# Editing a minibinder against a grass thioredoxin-like protein

The target was a thioredoxin-like protein from the grass family, Poaceae, possibly one domain of a longer chain.

Target sequence: MAHHVEHLHSAEAVDEAIFGAVETDRVVVVRFSQSAHADCLRVDAAMAVVAEHVGPVAALYAVDTKEVQDFNVMYDLHERPCTVMFLYGNLYVNVRGPCSRDDIVWAAYSGDDFVGIVTAVHERARAGRRIVDLRGLL

Starting binder, 88 residues: MTKEELLLALKEAVKPFGENVVPWTRGGGSRLVFNIADPDDPDINIGNYELPISDDDLLDLIERLKKAKSVDEVIKAVKEKLEEILSR

Structure prediction before any mutation:
Amino acid sequence: MAHHVEHLHSAEAVDEAIFGAVETDRVVVVRFSQSAHADCLRVDAAMAVVAEHVGPVAALYAVDTKEVQDFNVMYDLHERPCTVMFLYGNLYVNVRGPCSRDDIVWAAYSGDDFVGIVTAVHERARAGRRIVDLRGLL
Amino acid sequence: MTKEELLLALKEAVKPFGENVVPWTRGGGSRLVFNIADPDDPDINIGNYELPISDDDLLDLIERLKKAKSVDEVIKAVKEKLEEILSR
Repeated sequence: MAHHVEHLHSAEAVDEAIFGAVETDRVVVVRFSQSAHADCLRVDAAMAVVAEHVGPVAALYAVDTKEVQDFNVMYDLHERPCTVMFLYGNLYVNVRGPCSRDDIVWAAYSGDDFVGIVTAVHERARAGRRIVDLRGLL
Repeated sequence: MTKEELLLALKEAVKPFGENVVPWTRGGGSRLVFNIADPDDPDINIGNYELPISDDDLLDLIERLKKAKSVDEVIKAVKEKLEEILSR
């Protein structure tokens, strides 16, 4: 089966995607944003590169935060045009940007960058490591 | 309290522990997961605790977490709440 980014349209679908991956050896990647926003489109293009190159180790999802609003408060989704969430099993992986802030501008990263990030998340989370530091990686 | 207010209160209650205690939710808040780091090395995961949790149980857990002074006390509070939930 071809690997691709799956668009999710309900809170239940998001939960199913996350829960269904708990017993797998795959990184769950969820992009939360408005699909028409320019930053979303750049991130979506990058995630298509992930699907092409490392699709077997990643389950890729896209969520429109206006359509599915259930996660907006917990993940501060109103504060950013695009948020990317990485999970492995029951572990929410902390991907750190190049500065000490919590925020990452995901639209600034290429498809090749995202392949490297997903690969690193997969490798480190499988080893029980909670952090992927982009400064050391990219 | 609304679910939204409870989730904000949860985030505030764990804030003193920084990256060592990371709560996240599934099902719009009906399942709560805690990822907990070694106090001496935030990169090392020492526990994942998942609770099927009602709003009332979440409020009670939040009040216990506000009193926790260490990661070990957070773990104790979370494990005790889970035992209470499963015993019903």

The site on the target included a basic stretch (Arg124, Arg129 and Arg130), a loop from Asn90 to Tyr92, a largely hydrophobic patch from Val73 to Tyr75, and a helix bearing Asp15 and Phe19. Each design was made from the best one so far, called the parent, and compared with it. All structures and binding effects were computed, so experiments might tell a different story.

## The basic stretch and the Asn90 loop

The first design combined Asp41Gly, Asp43Tyr and Glu50Leu. Binder Asp43 had formed salt bridges with target Arg124 and Arg129 and hydrogen bonds to the backbone of Arg130 and Ile131. Binder Asp41 had only grazed target Arg129, while Glu50 had hydrogen-bonded to target Asn90. Computed binding went down sharply. The binder could not be placed reliably, but removing three carboxylates, two beside arginines, probably spoiled the charge match.

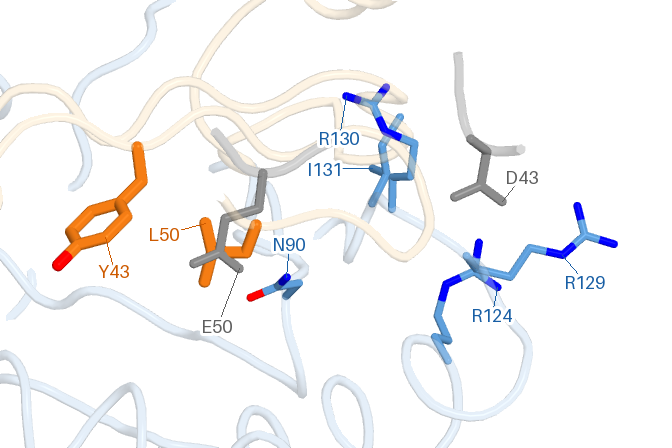
Asp43Tyr and Glu50Leu are laid onto the parent's pose near target Asn90, Arg124 and Arg129, with old side chains gray, new ones orange and target residues blue. The close-ups each come from a single predicted structure, whose polar contacts are dashed; the text follows the consensus of the predictions, so the two can differ.

Asp43Phe changed only the aspartate that bridged those arginines. It scored below the parent. The ring lay against target Arg129 and Ile131, and the main-chain bond to Arg130 survived, but both salt bridges and the side-chain hydrogen bonds were gone. Packing apparently could not replace a small carboxylate that both paired with arginines and accepted bonds from backbone amides.

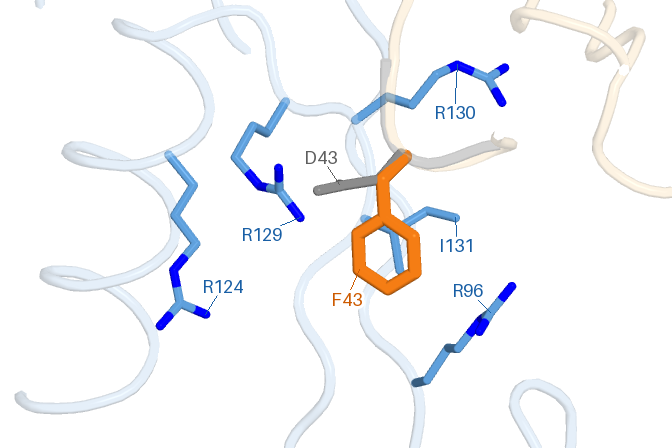
Asp43Phe is shown with target Arg124, Arg129, Arg130 and Ile131.

Next came Asn20Gln, Val33Arg and Asn35Val. Binder Asn20 and Val33 had brushed target Arg130 and Asn90, respectively. Asn35, on the binder's second strand, had hydrogen-bonded to the backbone of target Asn90 and Tyr92, rested on Leu91 and bonded through its main chain to Arg130. Predicted affinity decreased. Binder Arg33 bonded to the target's Asn90 backbone, but Val35 kept only a glancing contact with target Leu91, a plausible source of the loss.

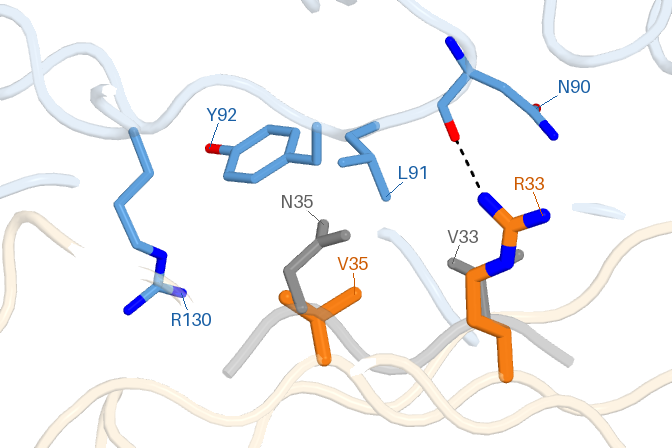
Asn35Val and Val33Arg appear beside target Asn90, Leu91 and Tyr92.

Asn35Met replaced the same loop-binding asparagine, together with Glu4Ile and Leu8Met, at two first-helix positions that had leaned on target Val73. The set was predicted to be harmless, with no gain, and the parent stayed. Both helix contacts faded, while binder Met35 packed against target Phe19 and Tyr92. New hydrophobic contact may have offset the missing hydrogen bonds.

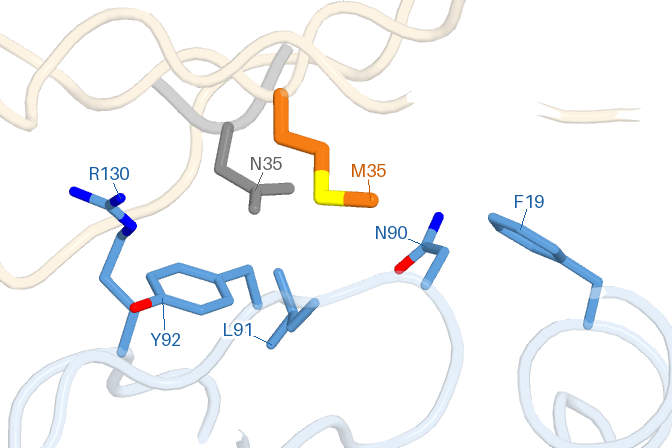
Asn35Met is drawn with target Phe19 and the Asn90 to Tyr92 loop.

## The Asp15 helix and the surroundings of Arg130

Arg26Ala, Ala37Pro and Ile44Val came together. Binder Arg26 had rested on target Phe19 and Ala37 on target Arg130, while Ile44 had skimmed target Gly128 to Arg130. This design scored far below the parent. The new residues kept those contacts, but binder Asn35 lost its hold on target Asn90 and Leu91. Proline may have distorted the strand it shared with Asn35, though its effect was not isolated.

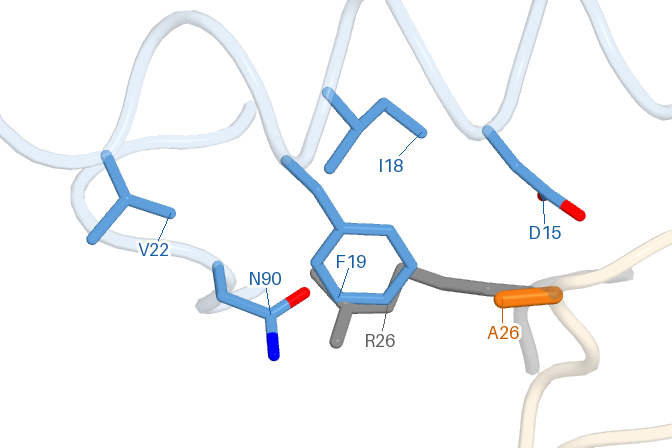
Arg26Ala is shown near target Asp15, Ile18 and Phe19.

The following design carried Gly27Ser, Ala37Gly and Ile44Lys. Binder Gly27 had bonded to target Asp15 through its backbone, and the other two positions lay by target Arg130. Computed binding went up, and this became the parent. Binder Ser27 added a side-chain hydrogen bond to target Asp15, and binder Asp41 gained a salt bridge to target Arg129, while Gly37 and Lys44 hardly met the target. The hydroxyl was an attractive explanation, but the three edits could not be separated.

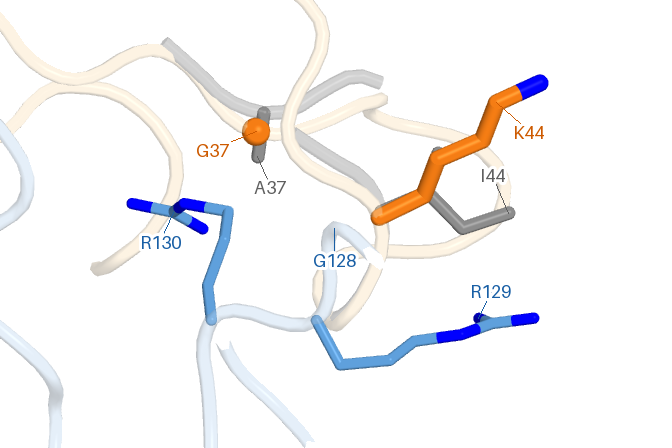
Ile44Lys and Ala37Gly are shown with target Gly128, Arg129 and Arg130.

Pro23Ile, Asn45His and Glu50Asp followed. Binder Pro23 had sat against target Met74, Asn45 had shared a main-chain hydrogen bond with target Gly128, and Glu50 had bonded to target Asn90. The combination was predicted to diminish binding greatly. Binder His45 lay on target Arg130 without the Gly128 bond, Ile23 and Asp50 made little contact, and the Asp41 salt bridge disappeared. Several losses probably added up, with the shorter acid perhaps falling short of target Asn90.

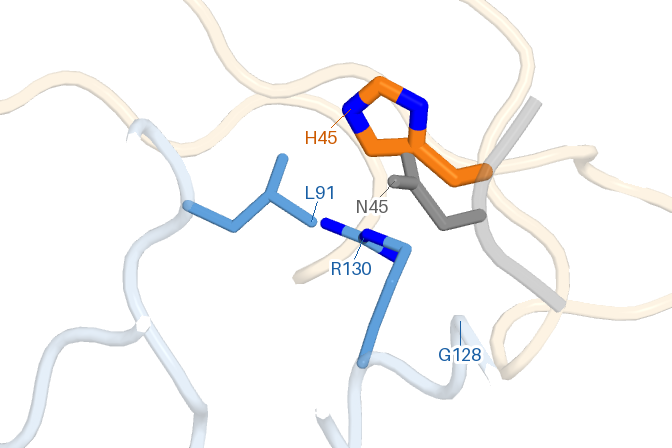
Asn45His appears with target Leu91, Gly128 and Arg130.

Lys44Glu reversed a charge that had scarcely contacted target Gly128 to Arg130. Predicted affinity was essentially unchanged, and the lysine stayed. The glutamate formed a salt bridge with target Arg129, but an ion pair at the rim may earn little more than it costs in lost hydration.

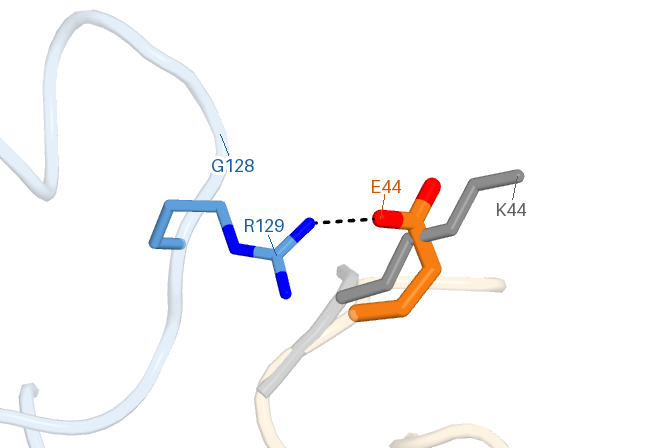
Lys44Glu is drawn beside target Gly128 and Arg129.

## From the Val73 patch to the arginines

Lys11Tyr was combined with Asp43Leu and Glu50Asp. Binder Lys11 had bonded to the backbone of target Val73 and Met74 and paired with Asp76, while the two acids had held the target's arginines and Asn90. Computed binding went down steeply. No trustworthy complex emerged, possibly because salt bridges were removed from two parts of the site at once.

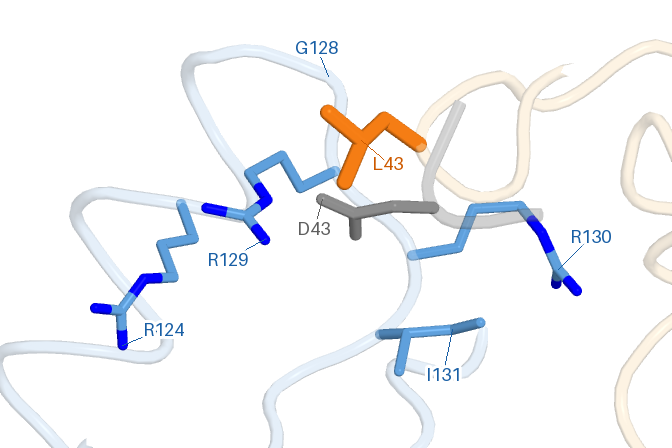
Asp43Leu is shown with target Arg124, Arg129 and Ile131.

Another design joined Ser27Leu, Asn35Trp and Asp43Tyr, replacing the polar partners of target Asp15, the Asn90 loop and the arginines. It was predicted to be very harmful. Binder Leu27 kept only the backbone bond to target Asp15, Trp35 lay against target Phe19, Leu87 and Tyr92, and Tyr43 merely rested on target Arg129. Added bulk seemed a poor exchange for so much polar bonding.

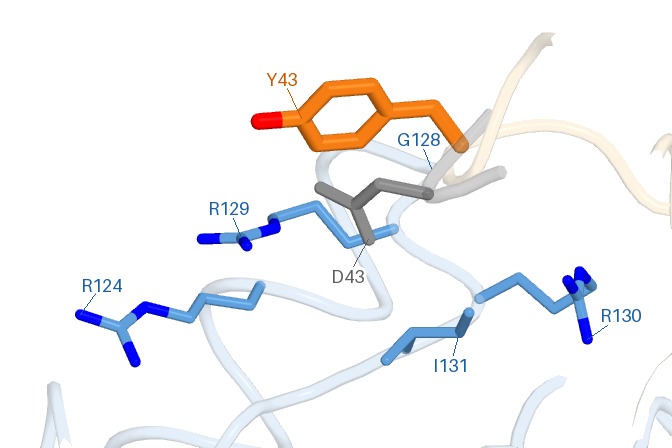
Asp43Tyr appears with target Arg124 and Gly128 to Ile131.

Glu4Arg, Asn45Phe and Glu50Lys altered residues that had touched target Val73, Gly128 and Asn90, respectively. Predicted affinity decreased markedly. Binder Arg4 still met target Val73, but Phe45 traded its main-chain bond for packing on target Leu91, and both Lys50 and Arg26 lacked the parent's bonds to target Asn90. Turning two acids into bases may also have been unfavorable at an arginine-rich site.

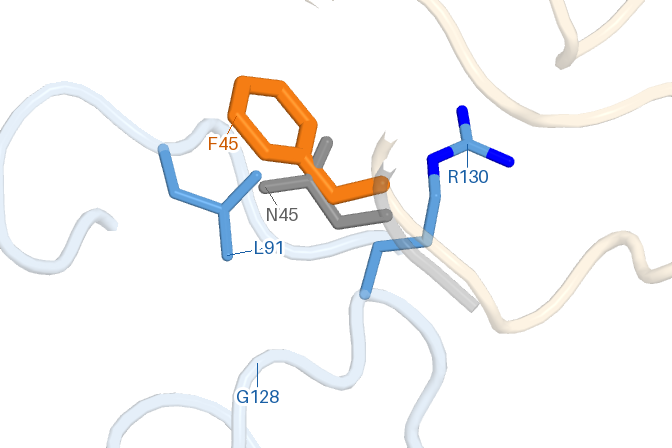
Asn45Phe is drawn with target Leu91, Gly128 and Arg130.

## The backbone of the Asn90 loop

Asn35Asp, made alone, swapped the amide that bonded to the backbone of target Asn90 and Tyr92 for a carboxylate of similar shape. The design scored far below the parent. Contacts with target Leu91 and Tyr92 remained, but the Asn90 bond was lost. Aspartate cannot donate to a carbonyl, and since methionine had been tolerated without that bond, a partly buried charge was probably the larger cost.

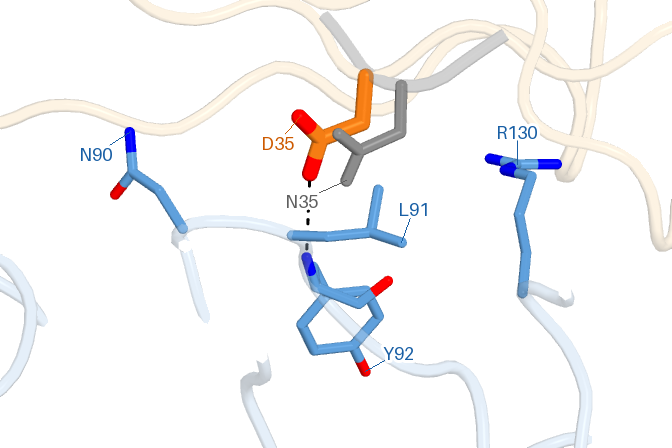
Asn35Asp is shown against target Asn90, Leu91 and Tyr92.

Asn35Ser changed that loop contact again, alongside Glu4Lys and Leu8Tyr at the positions resting on target Val73. Together they were predicted to diminish binding severely. Both helix residues retained their packing, whereas binder Ser35 made only a main-chain bond to target Arg130. Serine was likely too short to reach the loop.

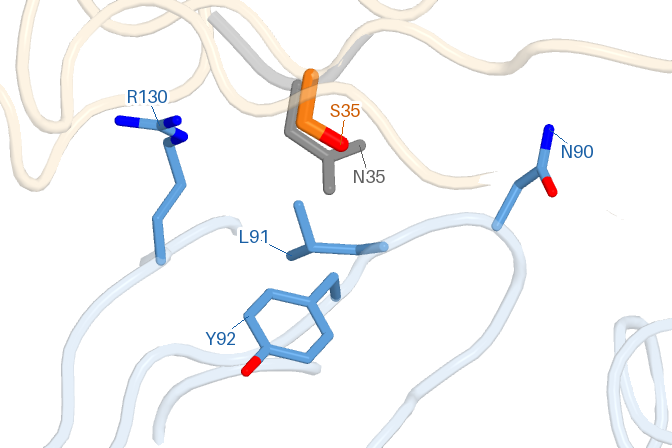
Asn35Ser appears with target Asn90, Tyr92 and Arg130.

Leu8Phe, Asn35Ile and Pro42Phe came next. Binder Leu8 had touched target Val73, Asn35 had held the loop, and the Pro42 backbone had bonded to target Arg130. Computed binding went far down. With no dependable placement of the binder, there were no contacts to show which edit mattered.

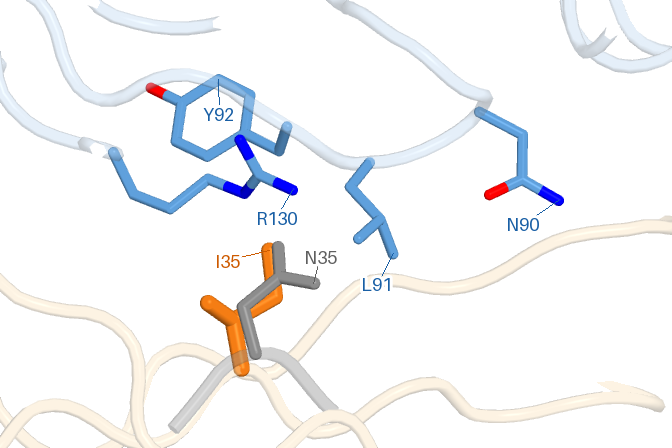
Asn35Ile is drawn near target Asn90, Leu91 and Tyr92.

## Around Met74, Phe19 and Arg96

Leu8Gln and Pro23Ile changed residues lying on target Val73 and Met74, while Lys44Ile restored the original side chain at the fringe of target Arg129. Predicted affinity increased, and all three were carried forward. Binder Gln8 and Ile44 made little contact, and Ile23 stayed on target Met74. Nearby, binder Val22 met target Tyr92, and Arg26 left target Phe19 for a salt bridge with Asp15, which lost its bond to the binder's Ser27 hydroxyl. Removing proline may have let the strand resettle, although Pro23Ile had also appeared in a much poorer design.

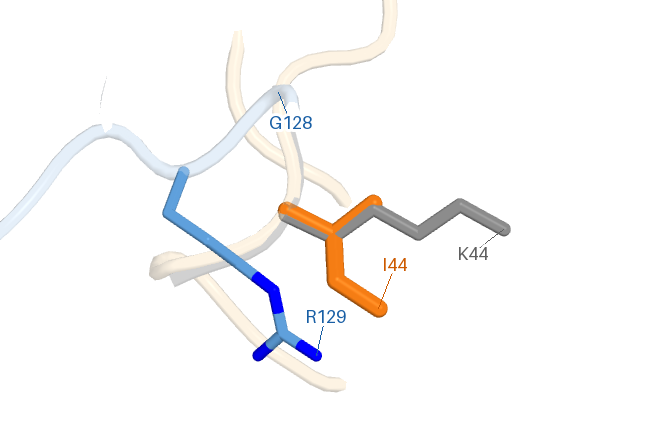
Lys44Ile is shown beside target Gly128 and Arg129.

Arg26Asn replaced an arginine that now formed salt bridges with target Asp15 and Asp70 and touched Ala11 and Phe71. This single edit was predicted to boost binding and gave the new parent. Binder Asn26 settled on target Phe19, while binder Ser27 gained contact with target Ala11 and bonded to Asp15 through both backbone and hydroxyl. The long arginine may have been competing with its neighbor for that aspartate.

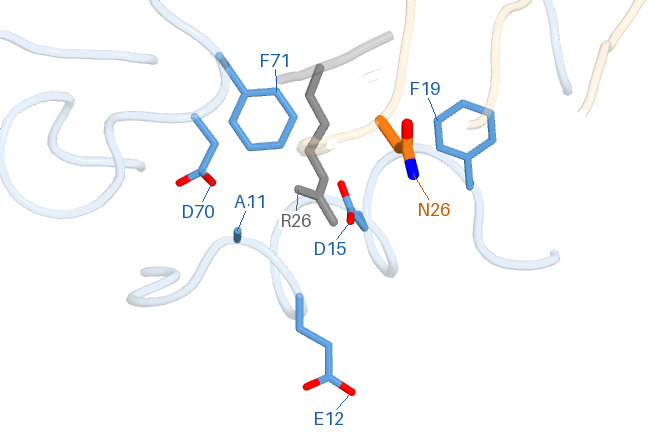
Arg26Asn appears with target Ala11, Asp15, Phe19, Asp70 and Phe71.

Glu19Asp, Asn26Met and Asn45Gln were then combined. Binder Glu19 had paired with target Arg96 and hydrogen-bonded to Asn94 and Arg130, while binder Asn26 and Asn45 had rested on target Phe19 and Arg130. The design scored below the parent. Binder Asp19 and Gln45 preserved their contacts, but Met26 shifted onto target Asp15, Trp24 lost target Phe19, and Ser27 lost target Ala11 and Asp70. A long side chain at binder position 26 may again have disturbed the loop.

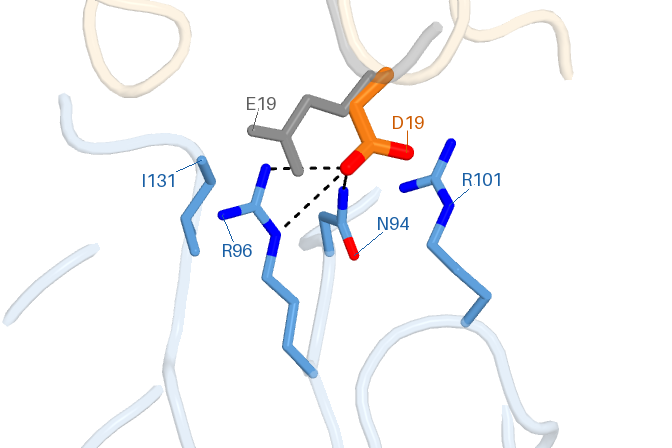
Glu19Asp is drawn with target Asn94, Arg96, Arg101 and Ile131.

## The whole interface

The best design came from the Arg26Asn step and scored far above the start, with a confidently predicted interface. It carried Leu8Gln, Pro23Ile, Arg26Asn, Gly27Ser and Ala37Gly.

Final sequence: MTKEELLQALKEAVKPFGENVVIWTNSGGSRLVFNIGDPDDPDINIGNYELPISDDDLLDLIERLKKAKSVDEVIKAVKEKLEEILSR

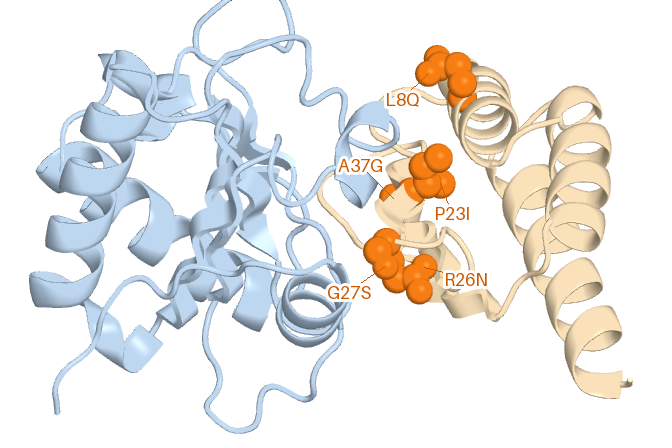
The final complex shows the target in pale blue and the binder in pale orange, with side chains that differ from the start as orange spheres.

The predictions favored aspartate at binder position 43, facing target Arg124 and Arg129, and a neutral asparagine at 35, bonding to the target's Asn90 loop. They preferred asparagine to arginine at binder position 26. Single edits supported those choices, whereas serine at 27, bonding to target Asp15, was favored only in combination.

The modelled packing centered on binder Trp24, among target Phe19, Tyr75, Leu87 and Tyr92, with binder Leu7, Ile23 and Thr25 around target Met74. Binder Lys11 and Glu19 supplied opposite charges for target Asp76 and Arg96. None of these was tested alone. Binder position 44 was permissive, while every design that altered Asn45 or Glu50 scored lower, always with other edits present.

The predictions argued against aromatic or aliphatic replacements for binder Asp43 and against a negative charge at 35, where only methionine appeared in a design that held level. They also gave little reason to pursue salt bridges for their own sake: adding one at the rim left computed binding unchanged, and giving up those of binder Arg26 raised it.